Designing an antibody Fv against a YtzH-like protein

The target is a YtzH-like protein from Bacillaceae: MKELLEHVKEVLEQSLNHPDGHKLDHCIQELEEAKARAGEDQEQMFNDLLRAVTQARNAQIQLENARDNSATNAFTEAHRAIEQAIEAYTDPDNDPV

The starting design, numbered sequentially along each chain, is: VH: EVQLQQSGAELVKPGASVKLSCTASGFTFTEHWLHWVKQRPEQGLEWIGRIRVDKGSTKYDPKFQGKATITADTSSNSAYLQLSSLTSEDTAVYYCSRGESPSQFEYWGQGTLVTVSA VL: DIQMTQSPSSLSASLGGKVTITCKASQDILEMIAWYQHKPGKGPRLLIHYADILQPGIPSRFSGSGSGRDYSFSISNLEPEDIATYYCLQFHRPNTFGGGTKLEIK

Structure prediction before any mutation:
């Protein structure tokens, strides 16, 4: 789990500098596999991640059409979502209440 | 070439059970999710559930919990749908389907007609 | 459980025209919707994934849009091969098909 989330984070960071939709497509596929294997309590987290990463991917396609501010915002939001998910999984002081 | 071959039509009585099969060829059966879908005449499609073949783990639509049981047999490259306590509402064509991801339905079997009649 | 309400149930349009089909979800599905084309005697064909992502090999005259609970699917420049039944599928809490839309070309 943590290794997958760290990989997605790394691909998002790389895609800000060197857009490549194929890497994000692969991340989406891996997140879907993780969602399908997860319990119901994790399903919403994966749905939120998938939405954010998919929006970043779509914004990346539109960069060629001069929509730079939209793309930057989408990548920033996806990066924040993945960091929050990583934090929730690795910080024992972040107990769900 | 990816193929999903389903078992033949079934005529069954109310209260009985039936077990349908879906045999895969042309791909690595154990590395995929396989879905079952119901279609009643003049109705749309209803998702029944799925199985991860190598793990045997399943998920069902709540409407089919207790009605449907999905299993797989890797030695025969086959998945099965068992329907219990049959009623006239179970009369339908049943499809198996596979995709590259758990959210996709790219390849479909030919369908199996189940008729529940007194 | 998520319900998908697809409209219309049937429609008829002219060659070269444009049609739009809608699906409304009972809750926010975060753009986790797909659109399928189903012709008799064949398995359904995936056209659009994640609301607006056109699948490989699918003509650009097919498109999707929407967010939240409200989604649309459109076909422009209608061709005879577009005669089919179209379904939406939500996969947010997998899975629910819409009721289908039967398209005829007059």
């Amino acid at each position: 789990m943590k290794e997958l989330l760290e990989h997605v984070k790394e691909v998002l960071e790389q895609s800000l500098n060197h857009p490549d939709g194929h890497k994000l497509d692969h991340c989406i596929q891996e997140l879907e596999e993780a969602k399908a294997r997860a319990g119901e309590d994790q399903e919403q987290m994966f749905n939120d991640l998938l939405r954010a990463v998919t929006q970043a991917r779509n914004a990346q396609i539109q960069l060629e059409n001069a929509r730079d501010n939209s793309a930057t915002n989408a990548f920033t939001e996806a990066h924040r979502a993945i960091e929050q998910a990583i934090e929730a999984y690795t910080d024992p002081d972040n107990d769900p209440v | 070439e990816v193929q999903l071959q389903q078992s033949g039509a079934e005529l069954v009585k109310p209260g009985a059970s039936v077990k349908l099969s879906c045999t895969a060829s042309g791909f690595t059966f154990t590395e995929h999710w396989l879905h079952w879908v119901k279609q009643r005449p003049e109705q749309g499609l209803e998702w029944i559930g799925r199985i991860r073949v190598d793990k045997g783990s399943t998920k069902y639509d709540p409407k089919f919990q207790g009605k449907a049981t999905i299993t797989a047999d890797t030695s025969s490259n086959s998945a099965y749908l068992q329907l219990s306590s049959l009623t006239s509402e179970d009369t339908a064509v049943y499809y198996c389907s596979r995709g590259e991801s758990p959210s996709q339905f790219e390849y479909w079997g030919q369908g199996t007609l189940v008729t529940v009649s007194a | 459980d998520i319900q998908m309400t697809q409209s219309p149930s049937s429609l008829s349009a002219s060659l070269g025209g444009k049609v739009t089909i809608t699906c409304k979800a009972s809750q926010d599905i975060l753009e986790m919707i797909a659109w399928y084309q189903h012709k008799p005697g064949k398995g359904p064909r995936l056209l659009i994934h994640y609301a607006d992502i056109l699948q490989p090999g699918i003509p650009s005259r097919f498109s999707g849009s929407g967010s939240g609970r409200d989604y649309s699917f459109s076909i422009s420049n209608l061709e005879p091969e577009d005669i089919a039944t179209y379904y939406c599928l939500q996969f947010h809490r997998p899975n629910t098909f819409g009721g289908g839309t039967k398209l005829e070309i007059k």

All structures and effects here are computed, with a model's prediction deciding each outcome in place of an assay.

1. What does heavy Trp33Phe + light Leu30Tyr do to the starting design? Prediction: The candidate is expected to be a much weaker binder. In the starting design, heavy Trp33 in CDR-H1 hydrogen-bonds to target Glu33 and rests against target Ala36 and Arg37, while light Leu30 in CDR-L1 lies against target Asn47 and Arg51. Phenylalanine lacks tryptophan's ring NH, and tyrosine is bulkier than leucine. The model cannot place the candidate reliably, and either change could be responsible. The starting design remains the current lead.

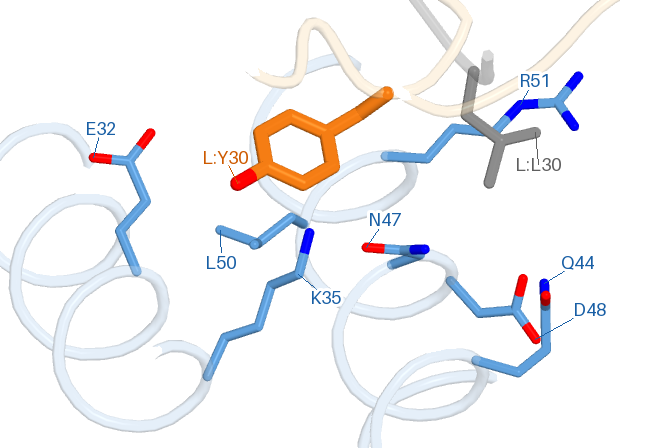
Light Leu30Tyr near target Asn47, Asp48 and Arg51, with the old side chain gray, the new one orange and target residues blue. Throughout, dashed lines are the polar contacts of just the one model drawn; the description keeps to bonds found in a majority of the models.

2. How does heavy Glu31Lys + light His92Ala compare with the current lead? Prediction: The pair is expected to enhance affinity. Heavy position 31 in CDR-H1 has no lasting target contact with either residue. In CDR-L3, light Ala92 gives up the histidine's side-chain hydrogen bond and packing with target Asn47, but keeps the backbone hydrogen bonds to target Lys35 and Asn47. Elsewhere, heavy Lys59 gains a salt bridge to target Glu40, and light Arg93 settles against target Glu43. The smaller side chain may ease the fit, or the charge reversal may suit this acidic target from a distance. Their effects cannot be separated, and both changes are carried forward.

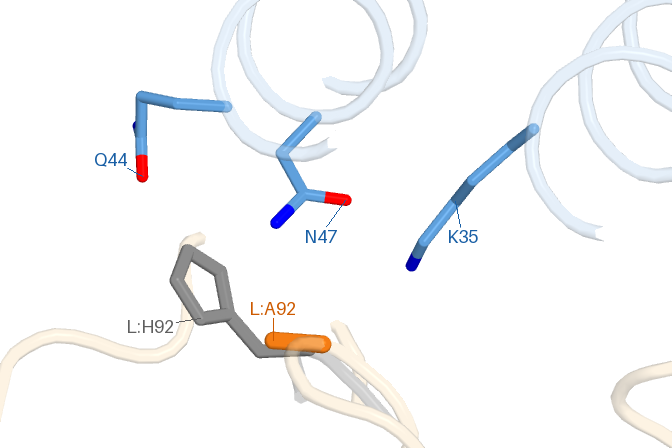
Light His92Ala beside target Lys35, Gln44 and Asn47.

3. What happens with heavy Ser101Thr + heavy Ser103Glu? Prediction: This candidate is predicted to bind far worse. Both CDR-H3 serines hydrogen-bond to target Glu32 in the current lead, whereas the candidate has no dependable bound structure. Threonine keeps a hydroxyl but adds a branch, and glutamate would bring a negative charge close to another. Crowding and repulsion are both plausible, and neither change is kept.

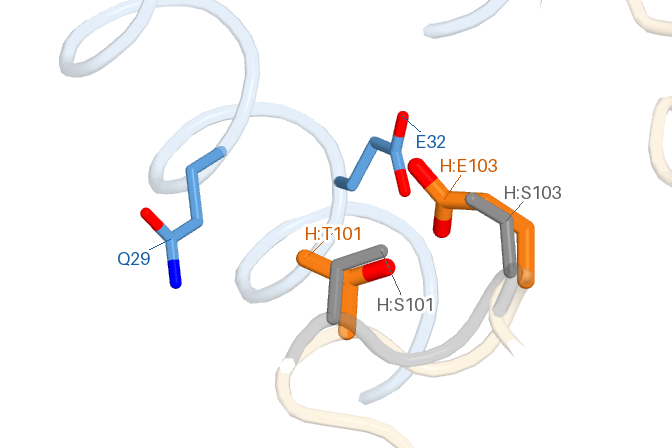
Heavy Ser101Thr + heavy Ser103Glu overlaid on the earlier design's pose, near target Gln29 and Glu32.

4. What is the effect of light Tyr50Lys? Prediction: The change is expected to reduce affinity. Light Tyr50 in CDR-L2 lies across target Ile28, Glu32 and Thr54 and hydrogen-bonds to that glutamate. Lysine forms a salt bridge with target Glu32 but loses the ring's packing. Heavy Ser101 also loses its bond to target Glu32, the heavy Glu100 backbone lets go of target Gln29, and heavy Lys59 switches from target Glu40 to Glu43. A charge pair apparently cannot replace a ring that both covers the helix and bonds to it, so tyrosine stays.

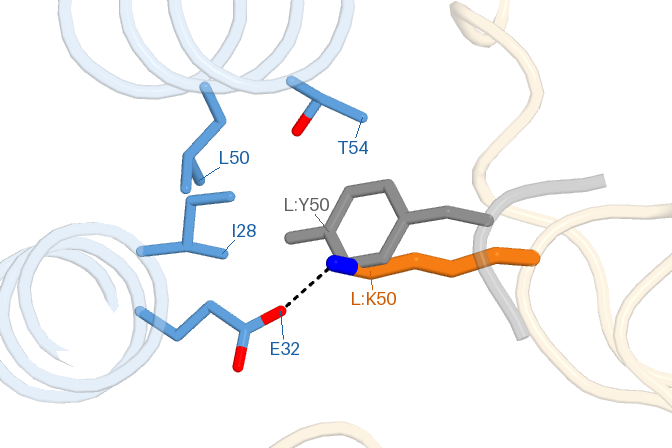
Light Tyr50Lys among target Ile28, Glu32, Leu50 and Thr54.

5. How does light Leu30Tyr fare alone? Prediction: The candidate is expected to be a stronger binder. Tyrosine keeps the leucine's contacts with target Asn47 and Arg51 and extends to target Asp48, while nearby light Asp28 gains a salt bridge to target Arg51. A broad ring with a polar tip probably suits this polar stretch of helix. The result also points toward heavy Trp33Phe as the difficulty in candidate 1, although the background differs. This becomes the current lead.

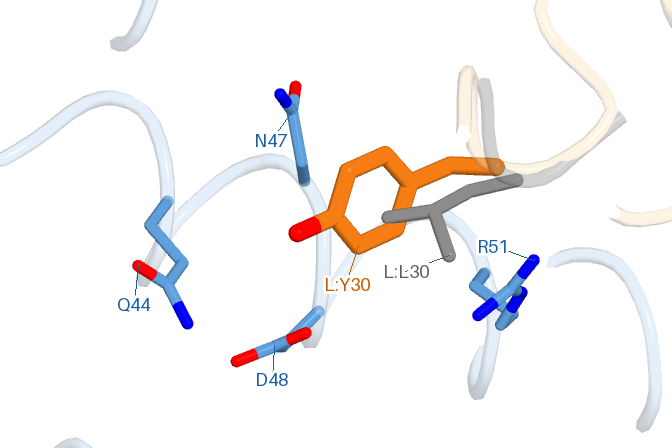
Light Leu30Tyr with target Gln44, Asn47, Asp48 and Arg51.

6. What follows from heavy Arg52Leu + light Met32Phe? Prediction: Together they are expected to reduce affinity sharply. Heavy Arg52 in CDR-H2 forms a salt bridge with target Glu33 but sits near the like charge of target Arg37. Leucine removes both interactions and leans on that arginine instead. In CDR-L1, light Phe32 retains the methionine's contacts with target Asn47 and Leu50 and adds target Arg51. The lost salt bridge or a poor fit of the rigid ring could explain the decline, and the pair is dropped.

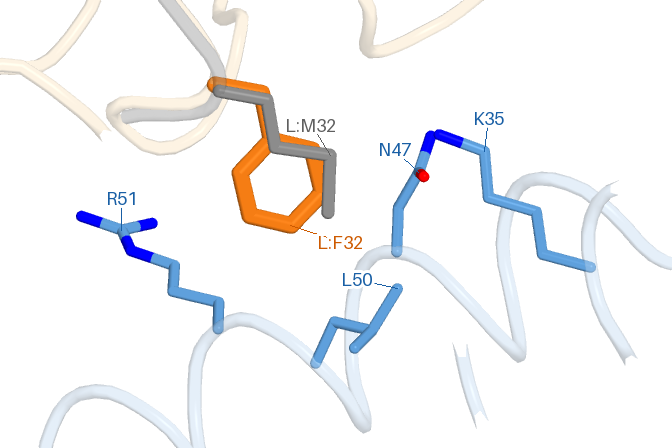
Light Met32Phe beside target Lys35, Asn47, Leu50 and Arg51.

7. Where does heavy Arg52Ala + light Tyr30Gly leave the design? Prediction: It is expected to be a far weaker binder. Alanine cannot make the salt bridge to target Glu33, and glycine has no side chain to cover target Asn47, Asp48 and Arg51. No trustworthy binding arrangement emerges, so the loss cannot be traced to either site. The current lead stands.

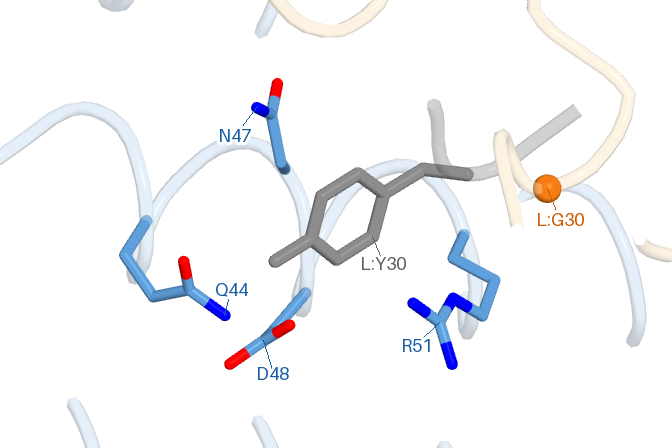
Light Tyr30Gly near target Asn47, Asp48 and Arg51.

8. What about heavy Lys55Ser + light Tyr30Val? Prediction: The candidate is predicted to bind worse. Serine removes a CDR-H2 positive charge near target Arg37 and makes no steady contact itself. Valine reaches only target Arg51, and light Asp28 loses its salt bridge to that residue. Light Met32 and Tyr50 lose touch with target Leu50 and Ile28 respectively, though light Ile53 gains contact with target Asn58. The shorter side chain may loosen the light chain's fit, but this pairing does not isolate it. Neither change is retained.

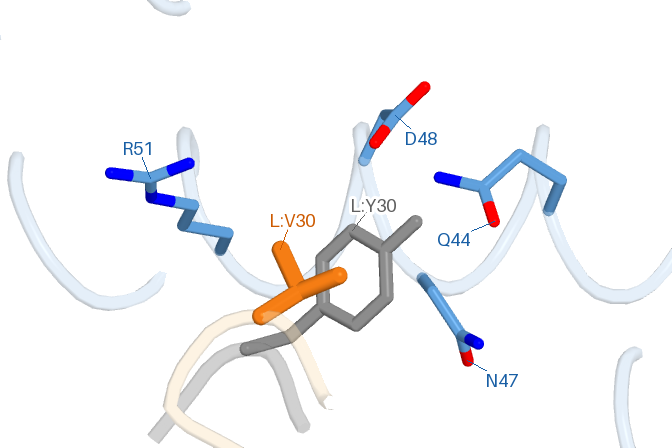
Light Tyr30Val beside target Asn47, Asp48 and Arg51.

9. How does light Tyr30His compare? Prediction: Histidine is expected to reduce affinity greatly. It still lies against target Asn47 and Arg51, and it trades packing on target Asp48 for a hydrogen bond. Tyrosine's larger surface may matter more than that bond, but the contacts do not explain so large a drop. Tyrosine is kept.

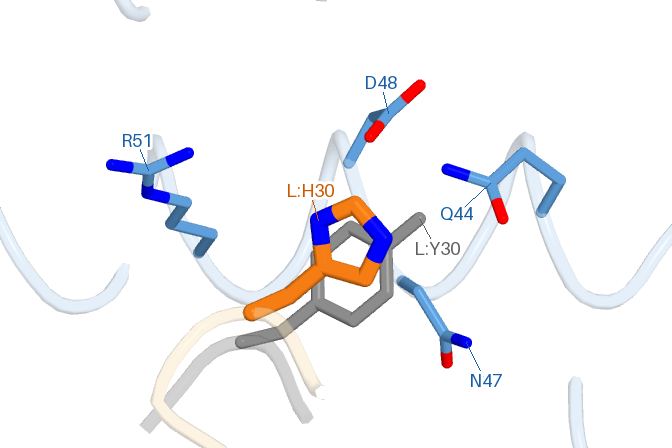
Light Tyr30His with target Asn47, Asp48 and Arg51.

10. What does light Ile53Met do? Prediction: Affinity is expected to stay about the same. In CDR-L2, isoleucine only grazes target Arg57 and Asn58, and methionine merely brushes target Arg57. Exchanging one loosely engaged hydrophobic side chain for another seems to matter little here, and the current lead is unchanged.

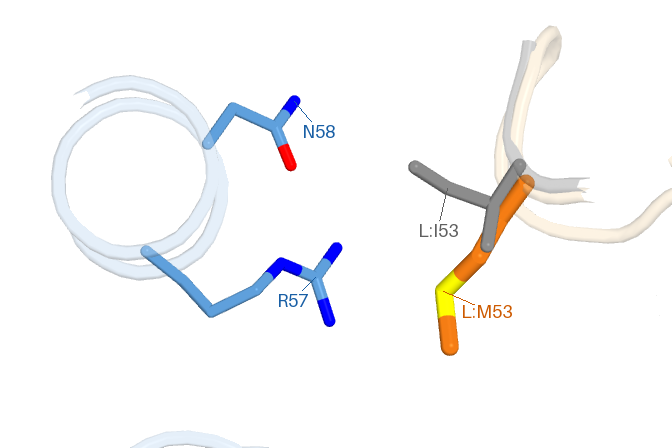
Light Ile53Met near target Arg57 and Asn58.

11. What comes of heavy Ser103Arg + light Pro94Asp? Prediction: The result is expected to be a much weaker binder, and the model finds no convincing way to place it. Arginine complements the charge of target Glu32 but may be too long for the space where serine bonds to it. Light Pro94 in CDR-L3 only skims target Glu43, yet aspartate would put a like charge there and remove proline's restraint on the loop. Either could be at fault, and both are discarded.

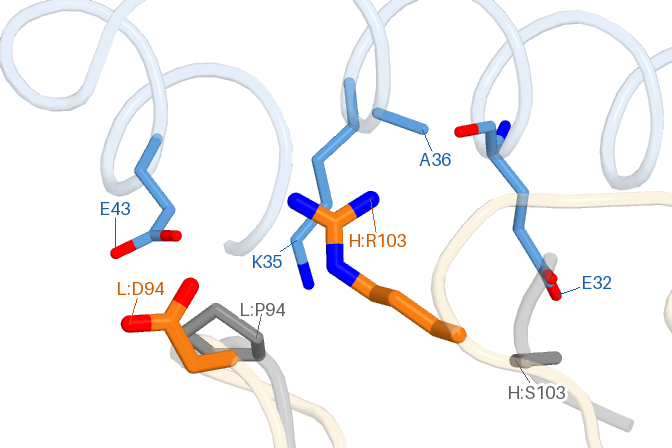
Heavy Ser103Arg + light Pro94Asp overlaid on the earlier design's pose, with target Glu32, Lys35, Ala36 and Glu43.

12. How does heavy Arg52Leu fare alone? Prediction: The candidate is predicted to bind about as well as the current lead. The salt bridge to target Glu33 disappears along with the like-charge encounter with target Arg37, which leucine only just reaches. These effects may roughly cancel. That implicates light Met32Phe, alone or in combination, in the decline of candidate 6. Arginine stays in place.

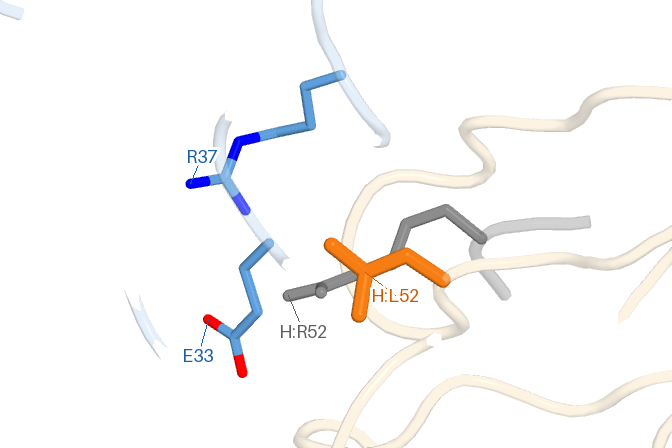
Heavy Arg52Leu beside target Glu33 and Arg37.

13. What is the outcome of heavy Ser103Asp + light Tyr30Trp? Prediction: This pair is predicted to bind much worse. Aspartate replaces a hydrogen-bond donor to target Glu32 with a like charge, and tryptophan puts a larger ring where tyrosine meets target Asn47, Asp48 and Arg51. The modelled complex is too uncertain to tell repulsion from crowding. The current lead holds.

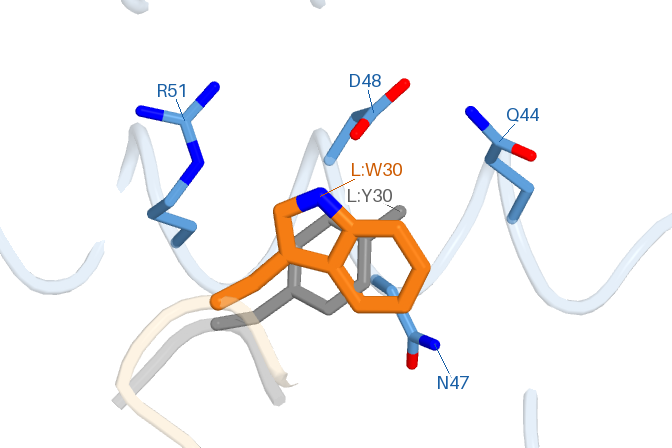
Light Tyr30Trp near target Asn47, Asp48 and Arg51.

14. What happens with heavy Lys55Ser + light Ile53Met? Prediction: The combination is expected to enhance affinity. Serine again removes the positive charge near target Arg37, and methionine now rests against target Arg57, where isoleucine made only glancing contact. Since light Ile53Met alone made little difference, relief of repulsion probably contributes, either by itself or by letting methionine settle. This also suggests that light Tyr30Val was the liability in candidate 8. Both changes enter the current lead.

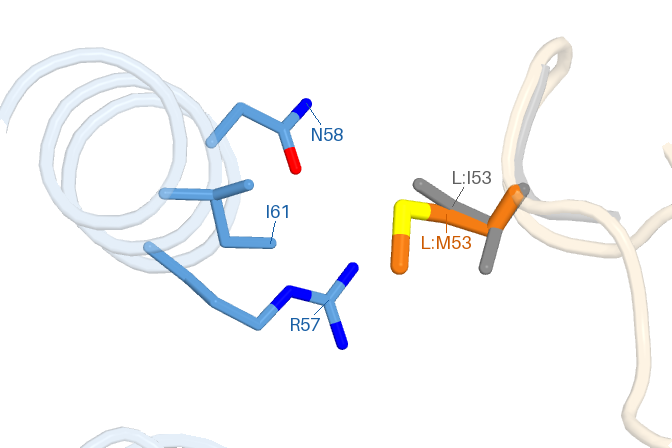
Light Ile53Met with target Arg57, Asn58 and Ile61.

15. What does heavy Trp33Tyr do? Prediction: The candidate is expected to be a weaker binder. Tryptophan hydrogen-bonds to target Glu33 and covers target Glu33, Ala36 and Arg37. Tyrosine keeps only the contact with target Ala36, and heavy Arg50 stops packing against that alanine. The indole's breadth and the position of its NH both seem to matter, consistent with candidate 1. Tryptophan is retained.

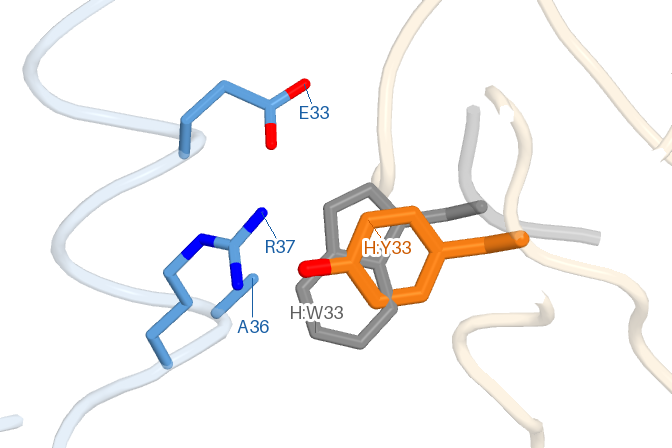
Heavy Trp33Tyr beside target Glu33, Ala36 and Arg37.

The best design overall is candidate 14, carrying heavy Glu31Lys + heavy Lys55Ser + light Leu30Tyr + light Ile53Met + light His92Ala. It is predicted to bind far better than the starting design, with moderate confidence in the modelled interface.

Its sequence is: VH: EVQLQQSGAELVKPGASVKLSCTASGFTFTKHWLHWVKQRPEQGLEWIGRIRVDSGSTKYDPKFQGKATITADTSSNSAYLQLSSLTSEDTAVYYCSRGESPSQFEYWGQGTLVTVSA VL: DIQMTQSPSSLSASLGGKVTITCKASQDIYEMIAWYQHKPGKGPRLLIHYADMLQPGIPSRFSGSGSGRDYSFSISNLEPEDIATYYCLQFARPNTFGGGTKLEIK

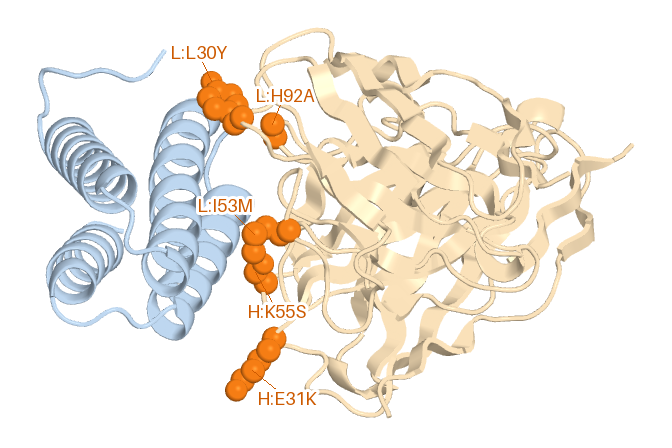
The whole final complex, with the target pale blue, the binder pale orange and side chains that differ from the start as orange spheres.

Against this helical surface, the predictions favor particular aromatic side chains: heavy Trp33 over target Glu33, Ala36 and Arg37, light Tyr50 over target Ile28, Glu32 and Thr54, and light Tyr30 over target Asn47, Asp48 and Arg51. They also favor keeping small hydroxyl donors at heavy 101 and 103 for target Glu32, and flexible methionine at light 32. Light 92 bonds through its backbone, so alanine suffices there.

Around these positions, the favored design pairs light Asp28 and Glu31 with target Arg51, heavy Lys59 with target Glu40, and light Arg93 with target Glu43. Neutral serine at heavy 55 is favored together with methionine at light 53, while heavy 52 tolerates arginine or leucine.

The predictions argue against smaller rings at heavy 33, lysine at light 50 and histidine at light 30. On the less direct evidence of paired changes, they also disfavor charged residues at heavy 103, phenylalanine at light 32 and small side chains at light 30. A new hydrogen bond or salt bridge does not appear to repay the loss of a well-fitted ring.